# Swapping side chains on a minibinder for a folate pathway enzyme

The target is 2-amino-4-hydroxy-6-hydroxymethyldihydropteridine diphosphokinase from Chloroflexota: MHEVVVLLGSNIDRERHLPAAVELLAAAAEVVAVSTVYESAAIDRPEQPNFFNAAVRLLTLLSPVELKDGPLAAIERRLGRVRGTDKYAPRPIDLDIVLYDDAILDYTPADGRARHIPEPDLRRFAHCALPVAELRPHGTHPETGEPLPQLAARLVAQLDAAARPRPRPDIDPWPGDPSARA

The starting binder has 94 residues: MMEFFRRVERMVKEAGMNGEPVKRYLEEMRKVAKRADEVRGKDEKLRKELLKEMHDLLQLIAAYFIKNDPDEELEKRKEQLREFLRELIRELRR

Modelled complex:
């Protein structure tokens, strides 16, 4: 059984797409926790709508390739079906594996793009580190040994206040959470 | 495990998903479930491996429903799939 952290990102109909992706993940894997939703500006594209990001901690027996090419790809295709003809059109939802246990590995999914675990964005961007650290408050980065909350705080401190990811507690990322239904 | 399989099979048949590739996944799941029951209490290491195969087959069926089910049907299937997954994970952790 593997513990996996997946980062979700959306800037198209994002209040609908993020919770929909979480519910589909819960149908395909054992979802243990979902982070706060964070809102931030699109990197290098100021004319685009802000992104919503959240992380999901889940348990699976699937390898990184199987998880990425199976359930994650199915969810991305399902929620992106409205475009149909332009393969370069922005997708409404992205699901990326950030952590897979404490592993350091490379894998190449069916799209042919080599991927690395831990996801390199974890060390680069607060919109990745904040939700991931929230779900792994006692975790460390597998490559550097840095505590994840410390990593997230450092990346936030490097940003002007206006550029920092803003928590959105008004957005419920998992409305179908069975633990919330008594 | 044969009772678990029959409930998954019923879900698939009620959804009208009785063609390929799901038909092949169900045929394999039946074989694996039967073997898992046969070795229960005799070879628990092998039983655990067979339950992992059951999990992989369930994931293939789930991905198929996520990709292909109409929106209104998928709402019902999400609950069924979540319950099946949890039951199988609990069995693996015993």

The site is largely helical. The target's Leu24, Ala27, Ala28, Ala74 and Ile75 offer a nonpolar surface, as do Leu61 and Leu62 in a loop, while Glu23, Glu30, Arg77 and Arg78 supply charges. The binder meets them with its third and fourth helices.

Every structure and binding outcome here is a prediction from a modeled interface, not a measurement. Each design makes one swap in the running best, initially the starting binder.

## 1. Lysine 67 to glutamate

The predicted affinity of the lysine 67 to glutamate variant increases greatly. On the binder's third helix, Lys67 lies against the target's Arg77, putting positive charges together. Glu67 keeps the contact and forms a salt bridge. Turning repulsion into attraction probably explains the gain, even though the binder's Lys78 loses a salt bridge to the target's Glu23. This becomes the running best.

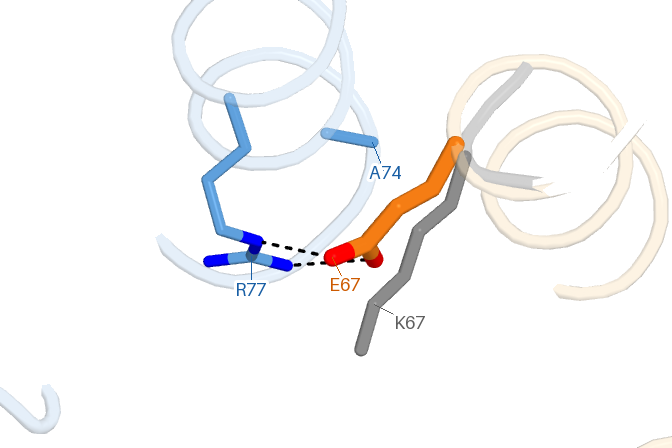
Lysine 67 (gray) to glutamate (orange), with the target's Ala74 and Arg77 (blue). Here and below, any dashes link polar atoms that lie close in one sampled model; some don't hold up in repeat predictions, and the text doesn't count them.

## 2. Phenylalanine 65 to alanine

It would seem that swapping phenylalanine 65 to alanine leaves predicted affinity about where it was. Either residue at this third-helix position only grazes the target's Arg78, so the ring appears to add little to the interface. The running best keeps Phe65.

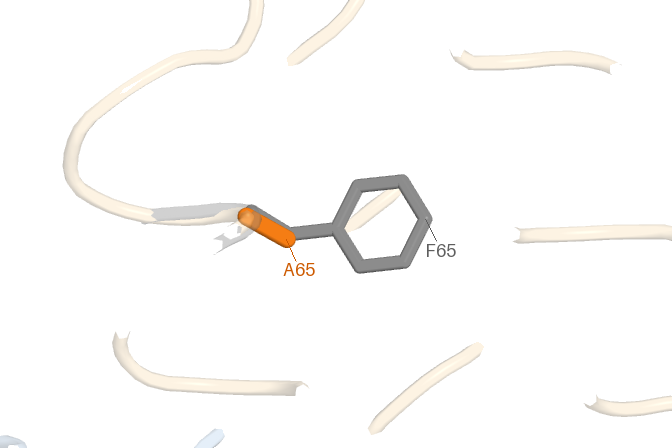
Phenylalanine 65 to alanine, with no target residue near enough to draw.

## 3. Histidine 55 to isoleucine

Introducing the histidine 55 to isoleucine swap into the third helix raises predicted affinity. Both side chains rest against the target's Leu61, so the partner is unchanged. A branched hydrocarbon plausibly suits that leucine better than a polar ring does. Ile55 joins Glu67 in the running best.

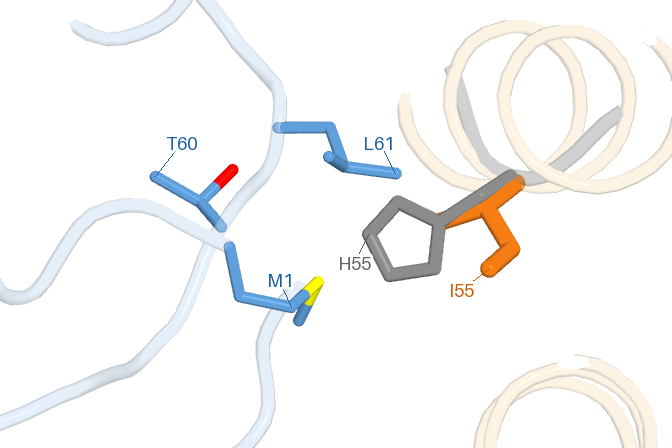
Histidine 55 to isoleucine, with the target's Met1, Thr60 and Leu61.

## 4. Isoleucine 66 to valine

The modeled affinity of the isoleucine 66 to valine variant decreases. From the third helix, Ile66 nestles among the target's Leu24, Ala74 and Ile75, with a backbone hydrogen bond to Arg78. Valine keeps all these partners but is one carbon smaller, and may fill the space less snugly. Ile66 stays.

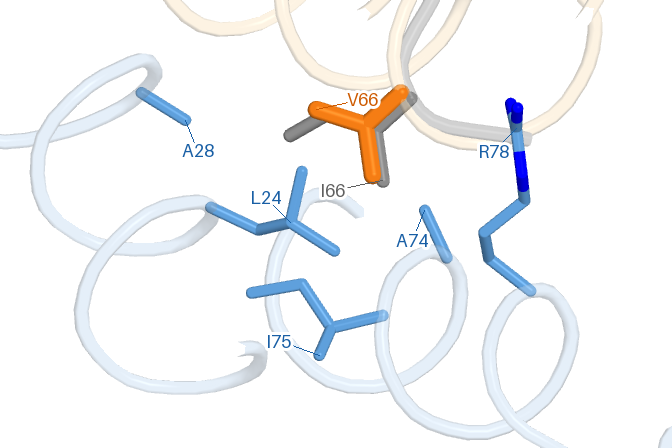
Isoleucine 66 to valine, among the target's Leu24, Ala74, Ile75 and Arg78.

## 5. Phenylalanine 65 to tyrosine

Changing phenylalanine 65 to tyrosine appears to leave computed affinity much as it was. Tyrosine adds a hydroxyl group but still only brushes the target's Arg78, which fits a position on the margin of the interface. The swap is not carried forward.

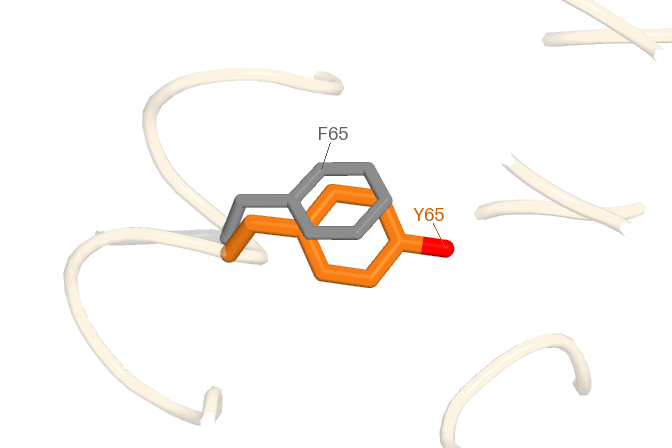
Phenylalanine 65 to tyrosine, with no target residue within drawing range.

## 6. Alanine 63 to arginine

Swapping alanine 63 to arginine sharply lowers predicted affinity. Ala63, on the third helix, sits against the target's Gly70 and Pro71. Arginine touches Gly70 and Ala74 instead, and neighboring contacts give way: the binder's Gln59 loses its hydrogen bond to the target's Thr60, and the binder's Ile66 leaves the target's Leu24. The long side chain likely wedges the surfaces apart. Ala63 stays.

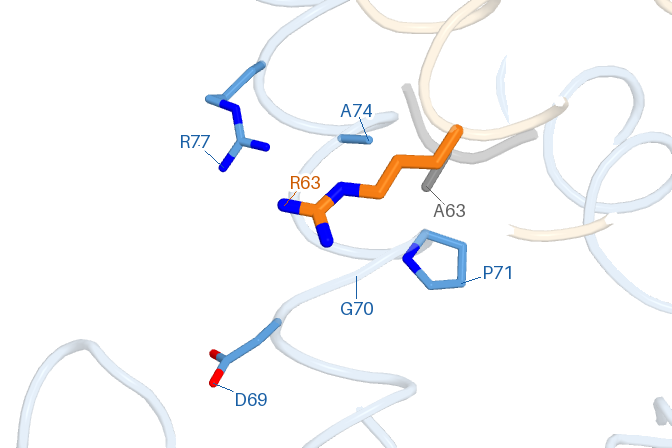
Alanine 63 to arginine, facing the target's Gly70, Pro71 and Ala74.

## 7. Isoleucine 66 to tyrosine

The isoleucine 66 to tyrosine variant's predicted affinity falls steeply. The model cannot place this binder reliably, so its contacts are unknown. A large ring with a polar tip may simply not fit where isoleucine meets the target's Leu24, Ala74 and Ile75. The running best is unchanged.

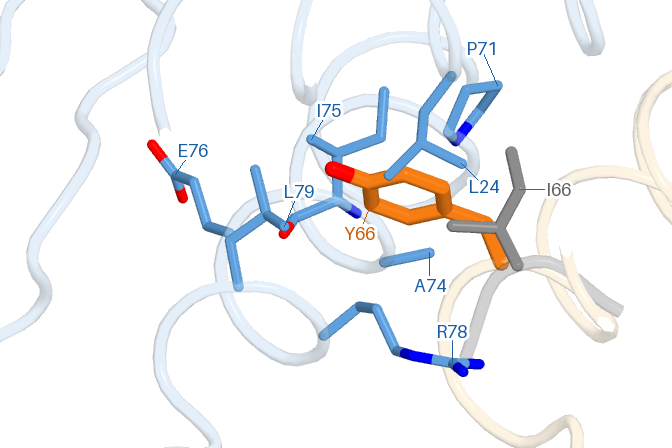
Isoleucine 66 to tyrosine, overlaid on the earlier design's pose, with the target's Leu24, Ala74, Ile75 and Arg78.

## 8. Arginine 82 to histidine

It would seem that changing arginine 82 to histidine leaves modeled affinity lower. From the fourth helix, Arg82 touches the target's Ala26 and Trp174 and forms a salt bridge with Asp177. Histidine, shorter and mostly neutral, trades these for a hydrogen bond to the backbone of Ala26, apparently a poor exchange. Arg82 stays.

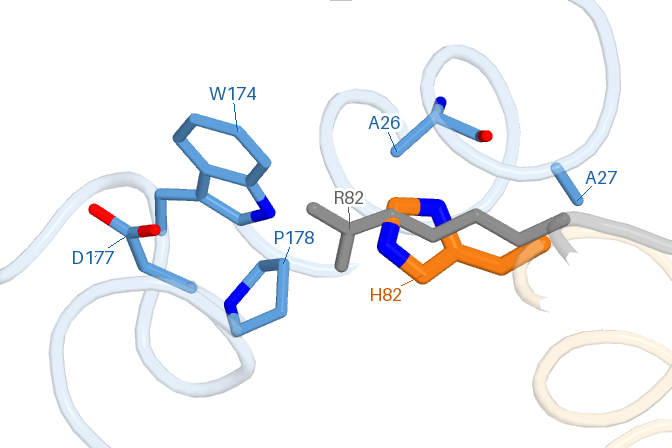
Arginine 82 to histidine, with the target's Ala26, Trp174 and Asp177.

## 9. Isoleucine 89 to aspartate

Introducing the isoleucine 89 to aspartate swap into the fourth helix lowers expected affinity. Ile89 leans on the target's Glu30, whereas aspartate sets a negative charge beside that acidic side chain. Repulsion and lost packing probably both contribute. The running best keeps Ile89.

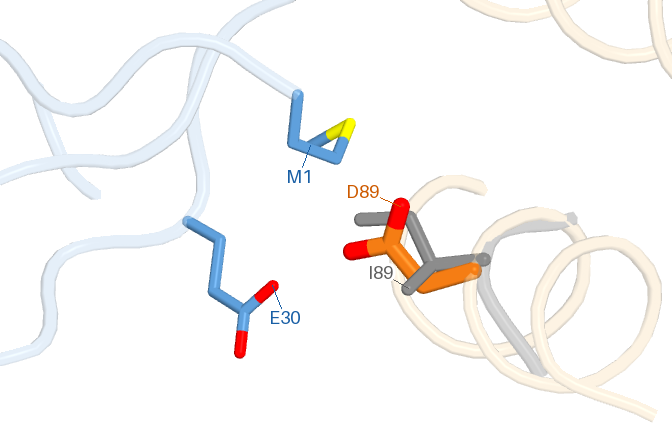
Isoleucine 89 to aspartate, beside the target's Met1 and Glu30.

## 10. Lysine 78 to methionine

The computed affinity of the lysine 78 to methionine variant decreases greatly. The binder's Lys78, on the fourth helix, lies along the target's Glu23 and Leu24, while methionine touches Leu24 and Ala27. The binder's Arg82 also moves its salt bridge from the target's Asp177 to Glu23. A positive charge near Glu23 may therefore matter partly because it frees Arg82 to pair elsewhere. Lys78 stays.

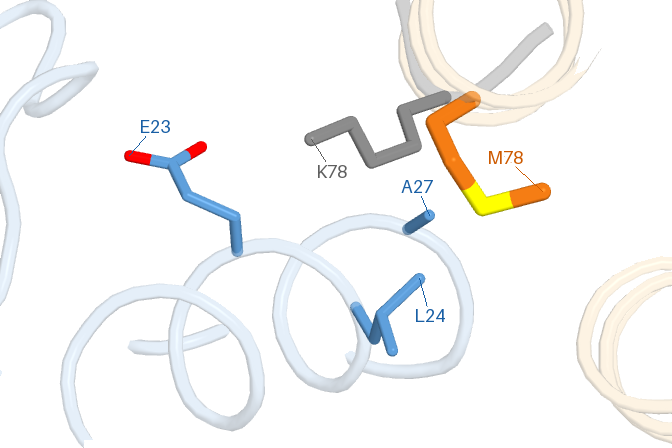
Lysine 78 to methionine, with the target's Glu23, Leu24 and Ala27.

## 11. Aspartate 56 to arginine

Swapping aspartate 56 to arginine appears to leave predicted affinity far higher. Asp56, on the third helix, scarcely reaches the target's Leu61 and Leu62. Arginine stretches to a salt bridge with the target's Glu66. Nearby, the binder's Gln59 gains a hydrogen bond to the backbone of Leu61, and the binder's Leu60 settles against Leu62. The charge pair seems to draw this stretch of helix closer. This becomes the running best.

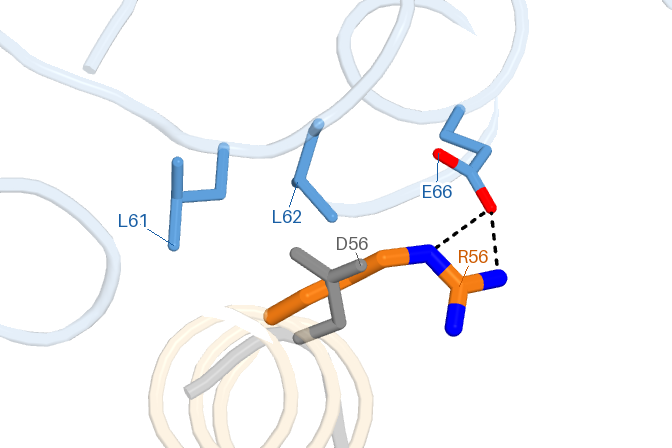
Aspartate 56 to arginine, with the target's Leu61, Leu62 and Glu66.

## 12. Aspartate 71 to valine

Introducing the aspartate 71 to valine swap keeps modeled affinity about level. Asp71, early in the fourth helix, forms a salt bridge with the target's Arg78, which valine only skims. The contacts do not make clear why losing that bridge costs so little. Asp71 stays.

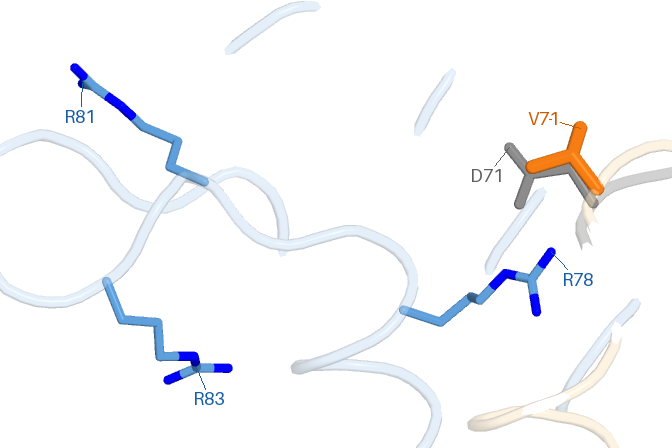
Aspartate 71 to valine, near the target's Arg78, Arg81 and Arg83.

## 13. Aspartate 69 to leucine

The aspartate 69 to leucine variant's predicted affinity is essentially maintained. This binder residue sits in the loop between the contacting helices and hydrogen-bonds to the target's Arg78 through its backbone. Leucine preserves that bond, which likely explains the tolerance. The swap is not kept.

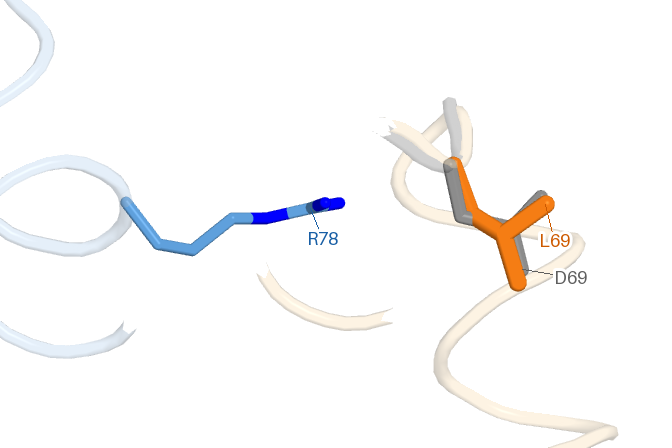
Aspartate 69 to leucine, beside the target's Arg78.

## 14. Glutamine 59 to tryptophan

It would seem that changing glutamine 59 to tryptophan leaves computed affinity far lower. From the third helix, Gln59 hydrogen-bonds to the target's Thr60 and to the backbones of Ala28 and Leu61. Tryptophan spreads across these residues, plus Met1 and Ala29, but makes none of those bonds. The binder's Lys78 and Arg82 also lose their salt bridges. Added bulk appears to be no substitute for well-placed polar contacts. Gln59 stays.

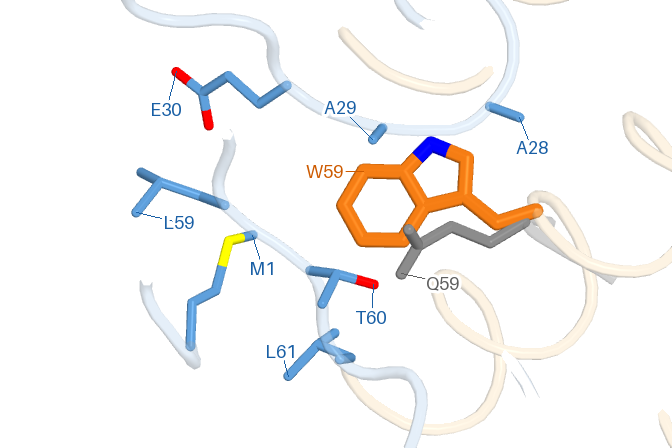
Glutamine 59 to tryptophan, with the target's Met1, Ala28, Ala29, Thr60 and Leu61.

## 15. Arginine 56 to tryptophan

Swapping arginine 56 to tryptophan keeps predicted affinity roughly the same. The salt bridge to the target's Glu66 gives way to a hydrogen bond, and the ring lies against Leu61, Leu62 and Glu66. Positive charge thus seems optional here if the side chain engages Glu66 another way and adds packing. The running best retains Arg56.

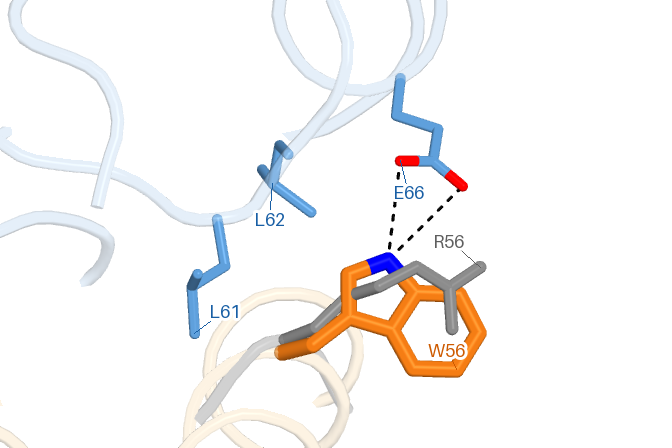
Arginine 56 to tryptophan, with the target's Leu61, Leu62 and Glu66.

## 16. Isoleucine 89 to phenylalanine

The modeled affinity of the isoleucine 89 to phenylalanine variant holds about steady. Phenylalanine keeps isoleucine's contacts with the target's Met1 and Glu30 and extends to Leu59 and Leu61. There appears to be room for a larger nonpolar group, but no clear reward. Ile89 stays.

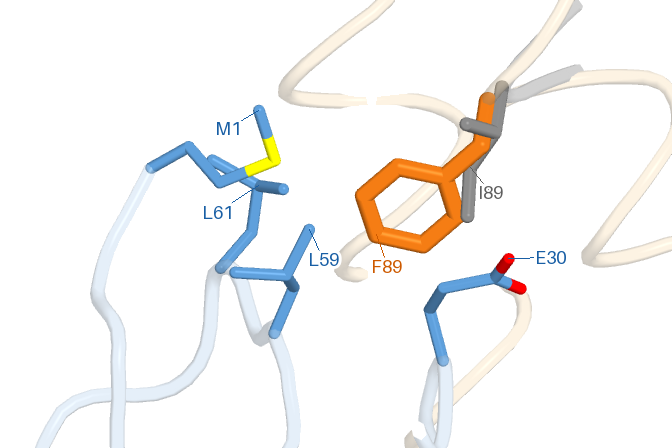
Isoleucine 89 to phenylalanine, with the target's Met1, Glu30, Leu59 and Leu61.

## 17. Alanine 63 to histidine

Changing alanine 63 to histidine appears to leave expected affinity much lower. Both residues touch the target's Gly70 and Pro71, so the contacts alone do not explain the drop. Since arginine also fares badly here, the likeliest reading is that the helices approach too closely for a large side chain. Ala63 stays.

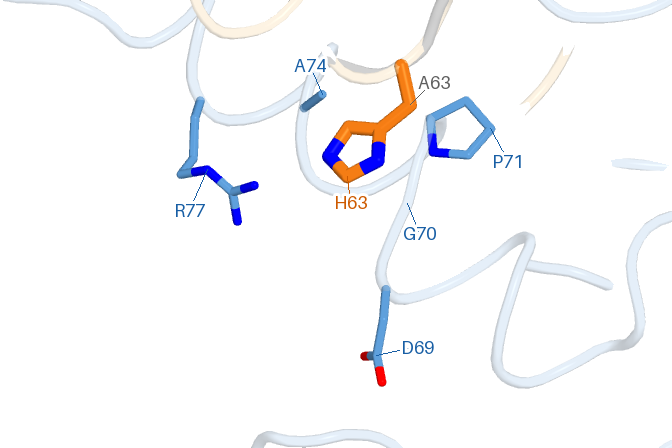
Alanine 63 to histidine, facing the target's Gly70, Pro71 and Ala74.

## 18. Lysine 52 to glutamate

Introducing the lysine 52 to glutamate swap into the third helix keeps predicted affinity about where it was. Both residues rest on the target's uncharged Leu61, presumably through their carbon stems, so the sign of the charge seems unimportant. Lys52 stays.

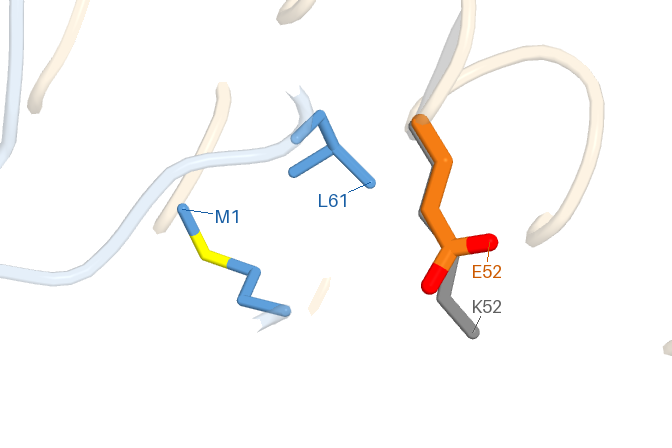
Lysine 52 to glutamate, with the target's Met1 and Leu61.

## What this target wants from a binder

The best design overall is design 11, which combines lysine 67 to glutamate, histidine 55 to isoleucine and aspartate 56 to arginine. Its interface is modeled with confidence, and its predicted binding is far stronger than the starting binder's.

Its sequence is: MMEFFRRVERMVKEAGMNGEPVKRYLEEMRKVAKRADEVRGKDEKLRKELLKEMIRLLQLIAAYFIENDPDEELEKRKEQLREFLRELIRELRR

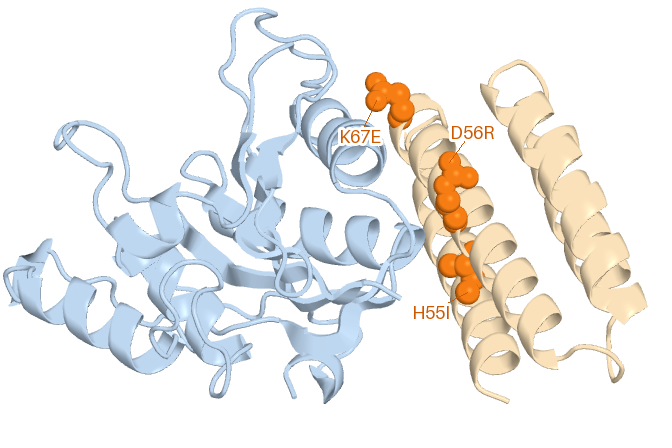
The final complex, with the target pale blue, the binder pale orange and the side chains that differ from the start as orange spheres.

Along the binder's third helix, the predictions favor a close fit: nonpolar Ile55 against the target's Leu61, hydrogen-bonding Gln59, small Ala63 opposite the target's Gly70 and Pro71, and Ile66 in the hydrophobic patch. They also favor complementary partners, with the binder's Glu67, Lys78 and Arg82 meeting the target's Arg77, Glu23 and Asp177, respectively. Binder position 56 does best with a side chain that bonds to the target's Glu66, whether arginine or tryptophan, and position 89 with a nonpolar one.

The predictions disfavor bulky replacements at binder positions 59, 63 and 66, trimming position 66 to valine, removing the positive charge at 78 or 82, and placing like charges face to face. Positions 52, 65, 69 and 71 tolerate the swaps tried, and look like the safest places to vary.